A ranked series of minibinder variants against ATP synthase epsilon chain

The target is the ATP synthase epsilon chain from Verrucomicrobiales.

Target sequence: MLHLEIVTPEKKIFSDTVEDVYLPGEDGEMGVLSLHAALVTVLKPGELRYQKDGETIELAIGAGFAEVAQDKLIILTDMALDDEQIDIEKAEEAIKRAEEALKLHEGDDPQHTAQLELTIAKNIFAIEFKRKRRKSI

Starting minibinder: MLTKKEKIEKEYKEKKENREYMIEVLGRIFAIAKKQGEDSPKQKKGINRIRKKAIEISDKAIEEVLQ

The two are predicted to dock like this:
């Protein structure tokens, strides 16, 4: 049993015991044993899966970090959504607005540009994640 | 249902506690990376970037509650 916490800057998304966890590491999906060995892991945008009460829960997460200490795993990410929370049309609008802002702010603050590019990347992944879930249903 | 004042106070407290918790965890993550002796500019820069964004979003959420 492992205590999983998923935290975004806006709120704590999840805090409870789970049976298993899989995370999107930079070099591929990572399970509990690999996470314990690393102590701290950098996460890329991708799928987080956990097993609780015999059910598998899947979330789309953004870039972030995972910290492991004993039986506690803390995920820090800027996004954590299930397929029902993802609105493809809103995600596409967010991508379009960010792309337009990049064009209008060409040559502006590099930090602002990098944040717009990250916004595009996570919304693209969110759309791909929801489309895969819709095929499974 | 909570009063409007009670709802605002509860939401403010929750966001402040979440911000403090994220800062605490990010501090531990930074310390672990440094102790492992693999404190590369790339890894340290990535941690600081996420910490900065987390603080900015948390501060905005708190201000919106206090409007």

Nothing here is measured: every structure, contact and effect on binding is a computed prediction.

1. The starting design is our first reference, and its Ile32, in helix 1, rests against target Val40. How should the p.Ile32Tyr variant rank against it in predicted binding? Level with the reference, so isoleucine stays. Tyrosine keeps the Val40 contact, reaches target Leu39 and hydrogen-bonds to the backbone of target Ala38. There seems to be room for a ring here, but extra contacts need not mean a better design.

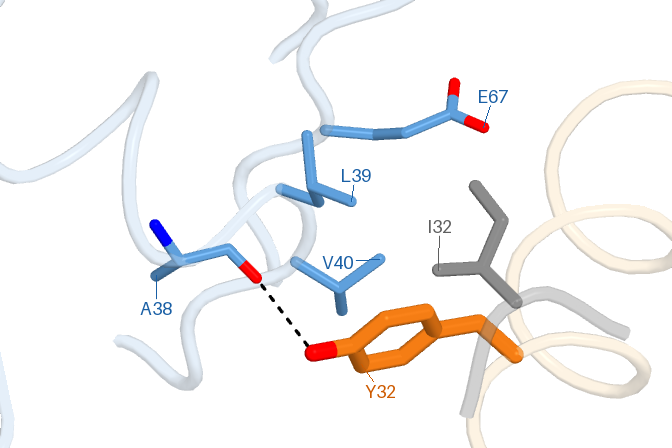
The p.Ile32Tyr change, with the old side chain in gray, the new one in orange, and target Ala38, Leu39, Val40 and Glu67 in blue. Each close-up shows one of several predicted models, with close polar atoms joined by dashes; some don't hold up in repeat predictions, and the text doesn't count them.

2. Binder Ile29, also in helix 1, lies against target Val40, Phe65 and Glu67. Is there any binding penalty from p.Ile29Asn? None is predicted, and no bonus either, so the reference stands. Asparagine still meets Val40 and Glu67 but lets go of Phe65, while binder Arg49 picks up target Leu118. This position apparently tolerates a small polar side chain.

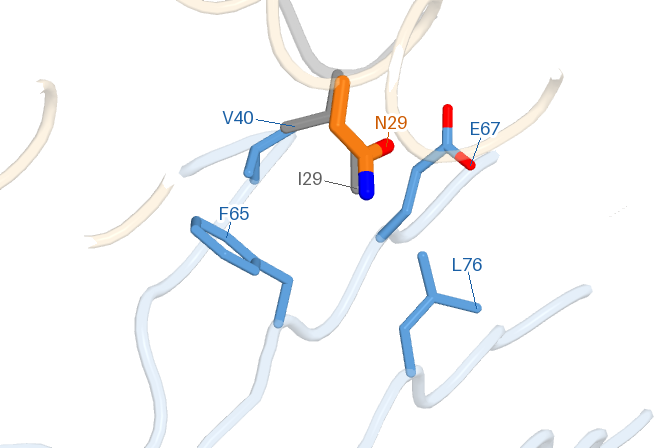
The p.Ile29Asn change beside target Val40, Phe65, Glu67 and Leu76.

3. In helix 2, binder Lys53 forms a salt bridge with target Asp78 but sits near the like charge of target Lys122. Would p.Lys53Tyr be a step backward? No, the prediction is more like standing still, and lysine stays. Tyrosine leans on target Phe65, which also gains binder Leu26 and loses Ile29. Giving up an attraction and a repulsion together may roughly cancel out.

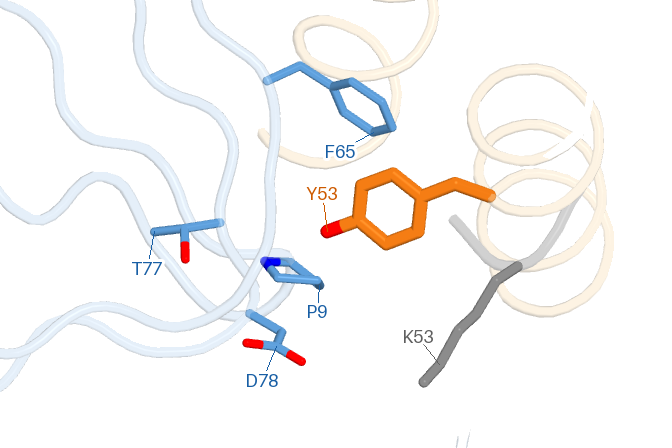
The p.Lys53Tyr change near target Pro9, Phe65, Thr77 and Asp78, with the old binder laid onto the new pose.

4. Binder Leu26 touches target Leu76 from within helix 1. Would p.Leu26Pro hurt the binder's grip? Yes, it is expected to weaken binding, and it is dropped. The variant cannot be placed reliably on the target, so its contacts are unknown. Proline lacks the backbone hydrogen that a helix needs for its internal bonding, which makes a distorted helix the likely cause.

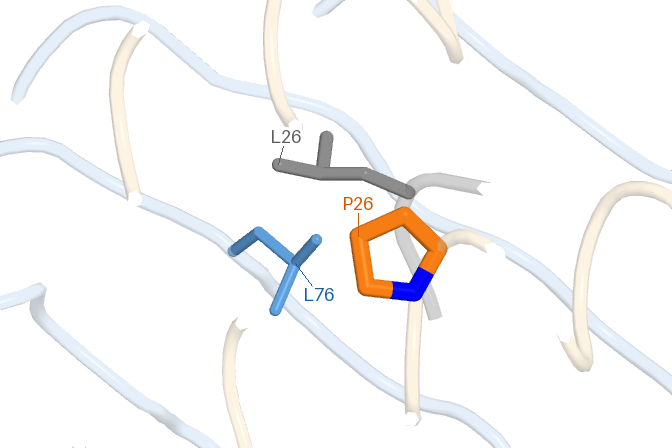
The p.Leu26Pro change beside target Leu76.

5. Binder Tyr21, in helix 1, hydrogen-bonds to target Glu5 and Lys72 and lies against Glu5 and Val7. If p.Tyr21Glu were made, would binding suffer? Yes, predicted binding suffers, so tyrosine stays. No dependable bound arrangement emerges. Glutamate removes the ring and would put a negative charge beside target Glu5, and either could account for the loss.

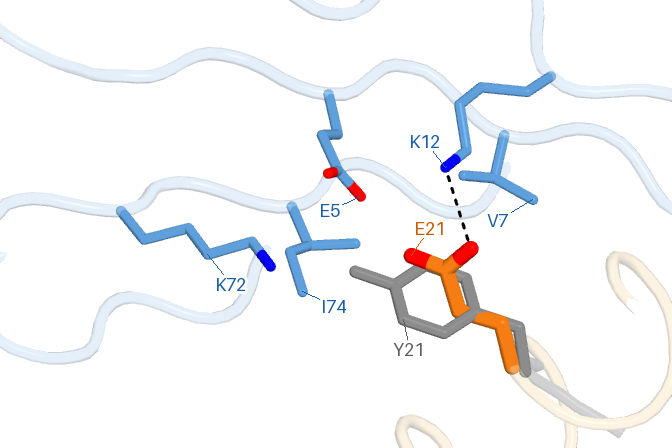
The p.Tyr21Glu change among target Glu5, Val7, Lys12, Lys72 and Ile74.

6. Along binder helix 1, Lys15 grazes target Glu10, Asn18 hydrogen-bonds to the backbone of target Thr8, Pro9 and Lys12, and Ile29 meets target Val40, Phe65 and Glu67. So if we introduce p.Lys15Thr, p.Asn18Glu and p.Ile29Leu, does binding go down? Yes, computed binding drops, and the set is discarded. The binder's placement becomes uncertain. A charged glutamate cannot donate hydrogen bonds as asparagine does, which is suggestive, but this step does not separate the three changes.

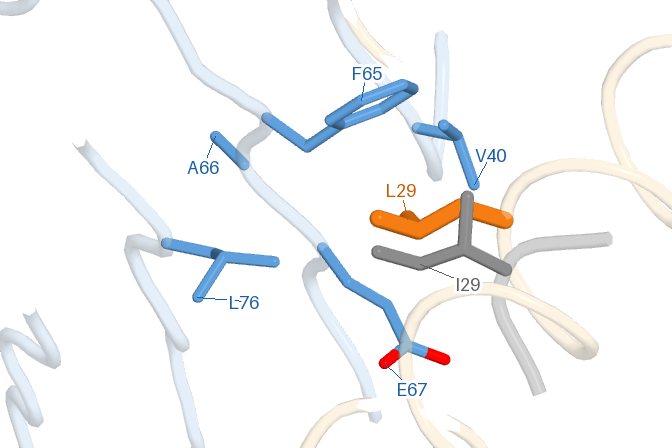
The p.Ile29Leu change with target Val40, Phe65, Glu67 and Leu76.

7. Binder Gly46, in helix 2, only brushes target Phe65. Where should p.Gly46Val rank in predicted binding? About even with the reference, which keeps its glycine. Valine reaches target Ala63, Gly64 and Phe65, and binder Gln43 now meets target Val42 and Phe65. The contacts do not explain why this added packing brings no gain.

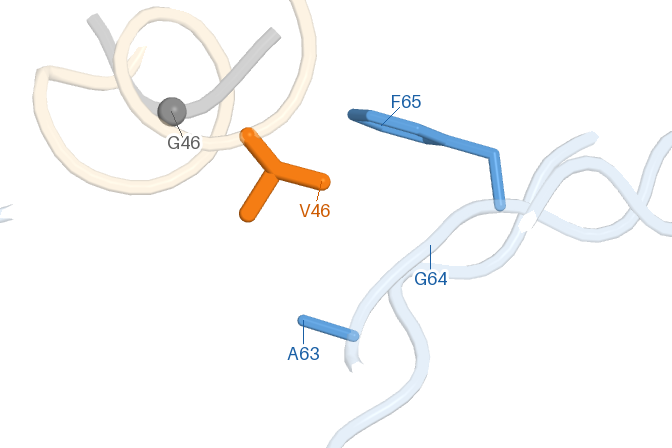
The p.Gly46Val change against target Ala63, Gly64 and Phe65, with the old binder overlaid on the new pose.

8. In helix 1, binder Val25 sits on target Ile74 and Leu76, binder Arg28 forms a salt bridge with target Glu67, and binder Gln36 hydrogen-bonds to the backbone of target Ala38. Any penalty from combining p.Val25Met, p.Arg28Asn and p.Gln36Val? Yes, a penalty is predicted, and none is kept. Without a trustworthy pose, we can only suppose that lost charge pairing, lost hydrogen bonding or crowding by the longer methionine contributes.

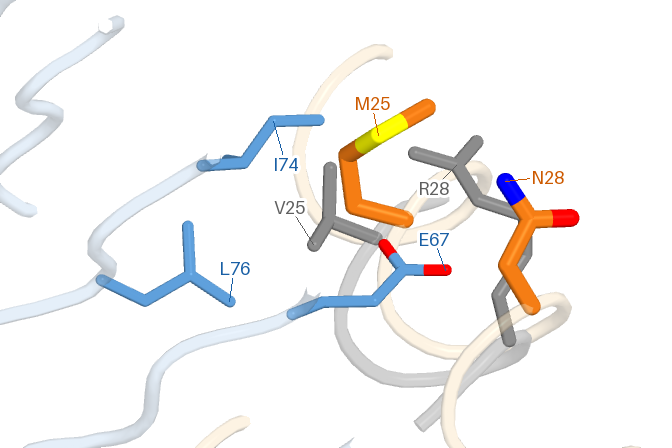
The p.Val25Met and p.Arg28Asn changes near target Glu67, Ile74 and Leu76.

9. Binder Val25 touches target Ile74 and Leu76, while Ile47 and Ile50 of binder helix 2 both press on target Phe65. Would p.Val25Ile, p.Ile47Glu and p.Ile50Val together set the binder back? Yes, modelled binding worsens, and the reference stands. The new contacts cannot be read with confidence. A charge beside the nonpolar Phe65 ring could be costly, though the changes in size at binder positions 25 and 50 may also matter.

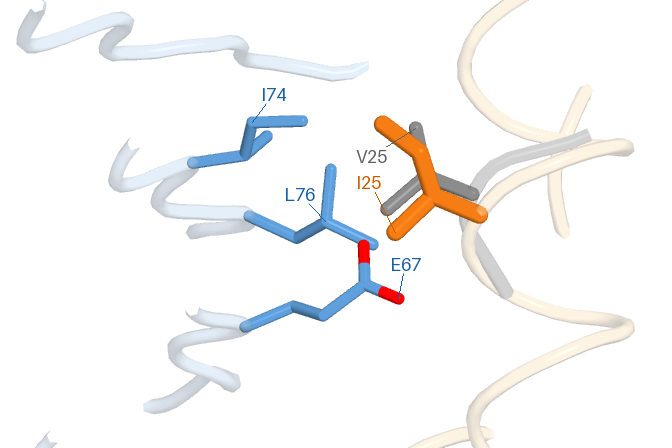
The p.Val25Ile change near target Glu67, Ile74 and Leu76.

10. Binder Ala54, in helix 2, touches only target Pro9. Would p.Ala54Leu loosen the binder's hold? No, it is predicted to strengthen it greatly, and this variant becomes the reference. Leucine keeps Pro9 and extends to target Phe65, Thr77 and Asp78. Elsewhere, binder Leu26, Ile47 and Arg49 gain contacts with target Phe65, Val42 and Ala114, respectively. The larger nonpolar side chain probably fills a hollow that alanine leaves open, burying more surface between target Pro9 and Phe65.

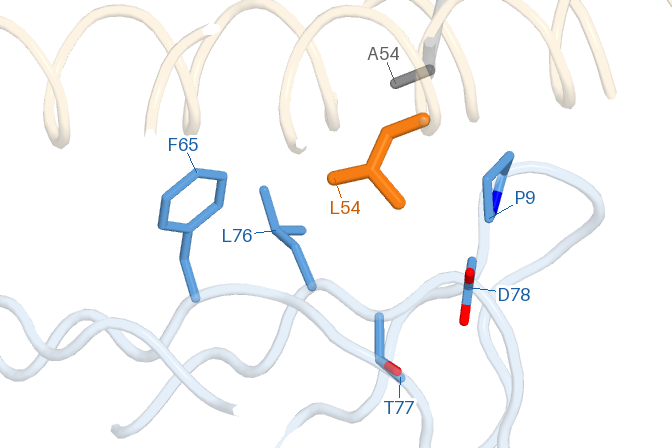
The p.Ala54Leu change among target Pro9, Phe65, Leu76, Thr77 and Asp78.

11. Binder Val25 still rests on target Ile74 and Leu76. If p.Val25Lys were made, would binding suffer? Yes, it is expected to, so valine stays. Lysine holds on to Ile74 but loses Leu76, which binder Ile29 now touches. This nonpolar patch of target strand likely offers a charged group little in return for the water it must shed.

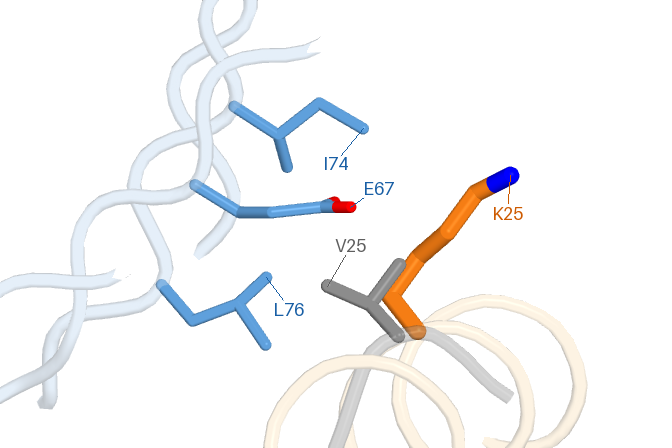
The p.Val25Lys change beside target Glu67, Ile74 and Leu76.

12. In binder helix 2, Gln43 has no lasting target contact, Ile50 covers target Ala63, Gly64 and Phe65, and Leu54 meets target Pro9, Phe65, Thr77 and Asp78. So if we introduce p.Gln43Phe, p.Ile50Leu and p.Leu54Ala, does binding go down? Yes, it falls in the prediction, and the reference is retained. Binder Phe43 reaches target Val42 and Phe65, and binder Leu50 meets target Phe65, Leu76 and Asp78, but the alanine touches only Pro9. Given step 10, losing Leu54 is the likely cost, and the other changes together seem unable to repay it.

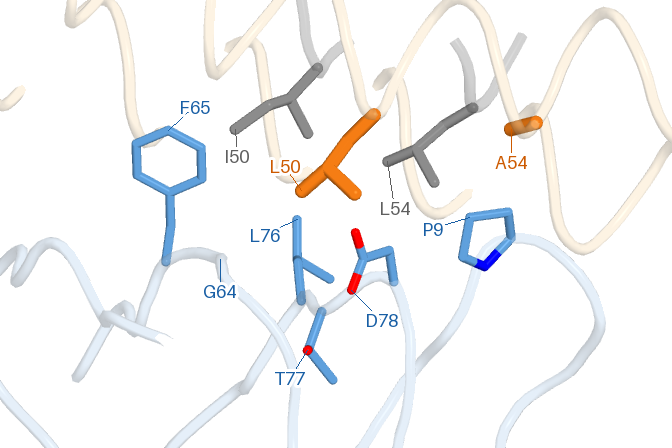
The p.Ile50Leu and p.Leu54Ala changes near target Pro9, Phe65, Leu76 and Asp78, with the old binder laid onto the new pose.

13. Binder Leu26 now contacts both Phe65 and Leu76 of the target. How should p.Leu26Ile rank in computed binding? Level with the reference, so leucine stays. Isoleucine keeps both partners, although binder Asn18 loses its bond to the target Lys12 backbone and binder Ile47 leaves target Val42. Unlike proline, it presumably preserves both the helix and the nonpolar bulk.

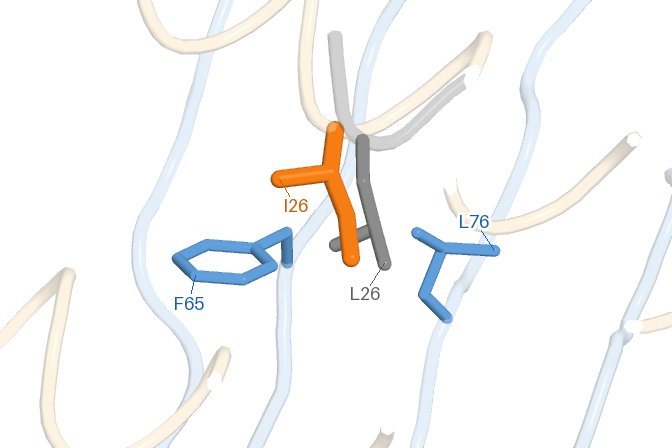
The p.Leu26Ile change against target Phe65 and Leu76.

14. Binder Ser58, in helix 2, lies against target Pro9. Does p.Ser58Asn carry any binding penalty? Yes, a large one is predicted, and serine stays. Asparagine finds no stable partner and the binder shifts on the target. Binder Lys15 loses a hydrogen bond to the target Glu10 backbone, and binder Ile47 leaves target Val42 and Phe65, though binder Met22 gains target Val7 and Thr8. The larger side chain may not fit where serine does, forcing the whole interface to adjust.

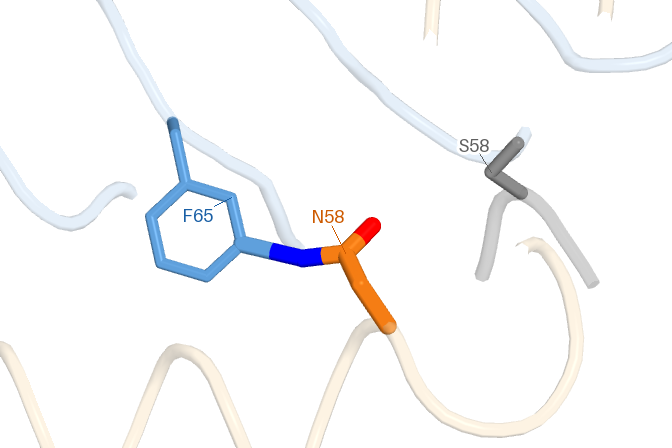
The p.Ser58Asn change and target Phe65, with the old binder overlaid on the new pose.

15. Binder Asn18 hydrogen-bonds to the backbone of target Thr8, Pro9 and Lys12 and touches target Lys11. Would p.Asn18His be a step backward? Yes, predicted binding worsens, and the change is set aside. Histidine bonds to the backbone of Thr8 and Lys11 and lies along target Glu10, Lys11 and Lys12, while binder Tyr21 loses target Val7. The compact amide probably matches this turn of target backbone better than a ring can.

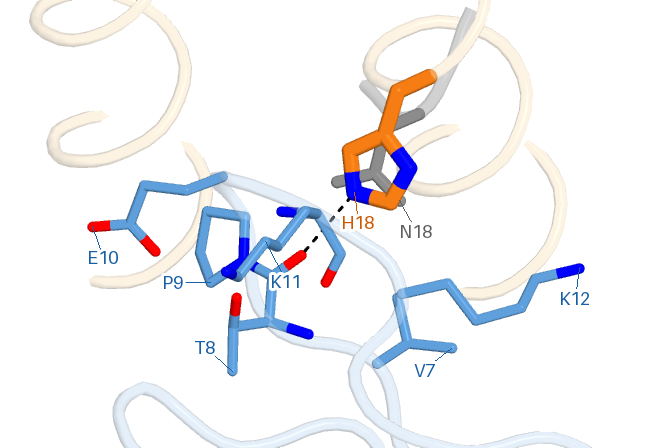
The p.Asn18His change beside the target stretch from Val7 to Lys12.

16. In the current reference, binder Lys53 pairs with target Asp78, touches target Gln115 and hydrogen-bonds to target Thr119, with target Lys122 nearby. Would p.Lys53Arg hurt the binder's grip? No, it is expected to improve it, and the variant becomes the reference. Arginine keeps those interactions, adds hydrogen bonds to the side chain and backbone of Gln115, and meets target Leu118. Its broad guanidinium group can serve several partners at once, which likely explains the gain even though the like charge of Lys122 remains close.

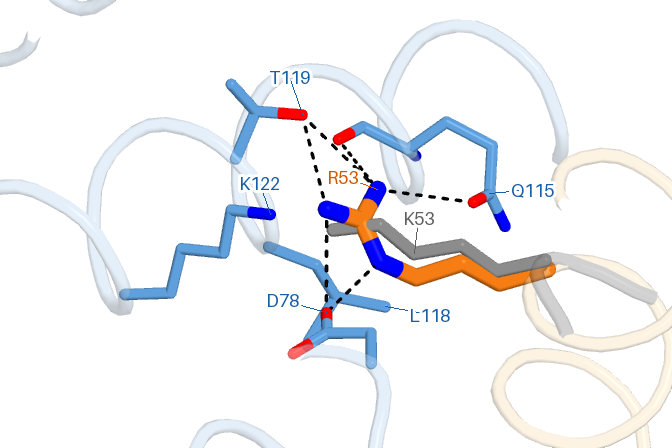
The p.Lys53Arg change among target Asp78, Gln115, Leu118, Thr119 and Lys122.

17. Binder Asn18 bonds to the backbone of target Thr8, Pro9 and Lys12, binder Tyr21 engages target Glu5 and Val7, and binder Gln36 bonds to the target Ala38 backbone. If p.Asn18Trp, p.Tyr21Thr and p.Gln36Tyr were made, would binding suffer? Yes, predicted binding suffers severely, and all three are dropped. No convincing pose is found. Steps 5 and 15 suggest that binder positions 21 and 18 are sensitive, but the blame here cannot be apportioned.

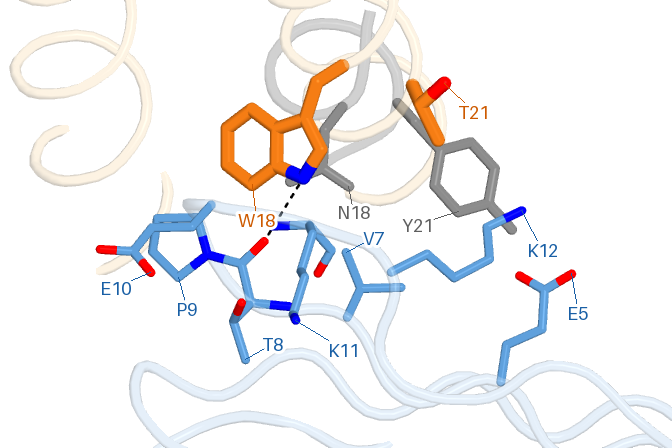
The p.Asn18Trp and p.Tyr21Thr changes near target Glu5 and Val7 through Lys12.

18. Binder Ile57, in helix 2, rests on target Pro9. So if we introduce p.Ile57Leu, does binding go down? No, it is computed to hold steady, and the reference is unchanged. Leucine keeps Pro9 and adds target Asp78. Binder Leu54 and Ala61 gain target Leu76 and Glu10, respectively, while binder Tyr21 stops pressing on target Glu5. The two similar side chains appear interchangeable here.

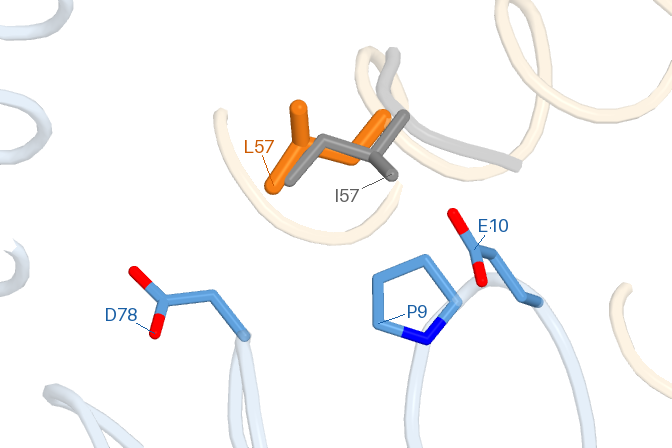
The p.Ile57Leu change beside target Pro9, Glu10 and Asp78.

19. Binder Glu38, in the loop between the helices, has no regular target partner, binder Arg51 in helix 2 just skims target Phe65, and binder Ile57 touches target Pro9. How should a variant with p.Glu38Met, p.Arg51Ala and p.Ile57Leu rank in predicted binding? Above the reference, which it replaces. Binder Met38 grazes target Val40 and Val42, Ala51 hardly reaches target Phe65, and Leu57 stays on target Pro9. Binder Gln36 now bonds to the target Val40 backbone, and target Leu76 trades binder Met22 for Leu54. Since p.Ile57Leu alone is neutral, the gain presumably needs at least one of the other changes, but their faint contacts do not explain it.

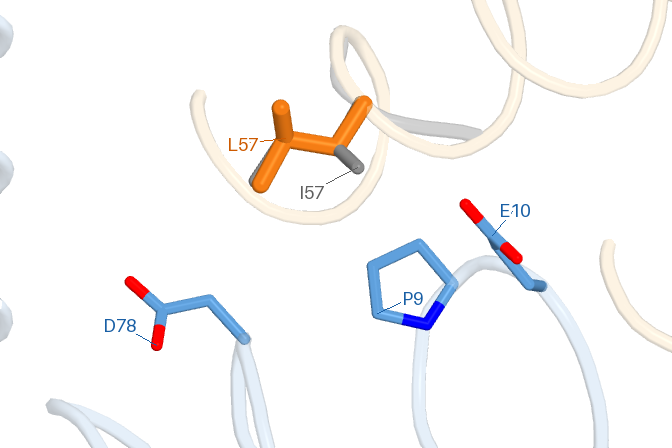
The p.Ile57Leu change with target Pro9, Glu10 and Asp78.

The best design overall comes from step 19 and carries p.Glu38Met, p.Arg51Ala, p.Lys53Arg, p.Ala54Leu and p.Ile57Leu. It is predicted to bind far better than the start, and its interface is modelled with confidence.

Final sequence: MLTKKEKIEKEYKEKKENREYMIEVLGRIFAIAKKQGMDSPKQKKGINRIAKRLIELSDKAIEEVLQ

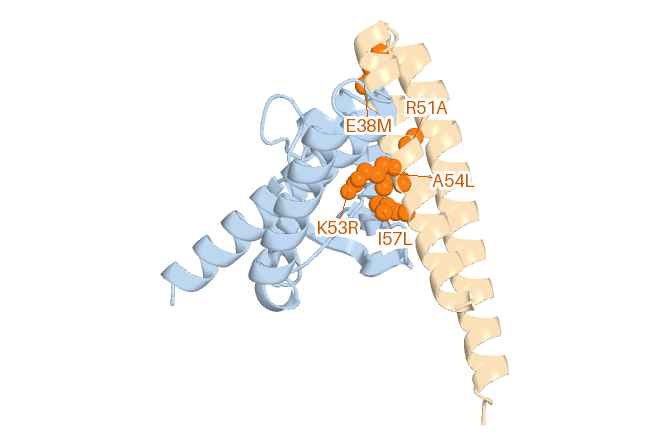
The whole final complex, with the target in pale blue, the binder in pale orange, and side chains that differ from the start as orange spheres.

What, then, does this target want from a binder? The predictions favor two helices laying nonpolar side chains over target Pro9, Phe65, Ile74 and Leu76. Binder Leu54 is the clearest case, doing far better than alanine, and binder Met22, Val25, Leu26, Ile47, Ile50 and Leu57 complete the patch. Either leucine or isoleucine serves at positions 26 and 57.

Around that core, the predictions favor well-matched polar groups on the binder: the amide of Asn18 for the target backbone around Pro9, the ring and hydroxyl of Tyr21 for target Val7 and Glu5, and arginine at 53 to link target Asp78 with Gln115 and Thr119. Serine is strongly preferred to the larger asparagine at 58. Binder Met38 and Ala51 are supported only as part of a combination, and positions 29, 32 and 46 accept the single changes tried without benefit.

The predictions disfavor proline within helix 1, a charge at binder position 25, an acid facing target Glu5, and added bulk at binder positions 18 and 58.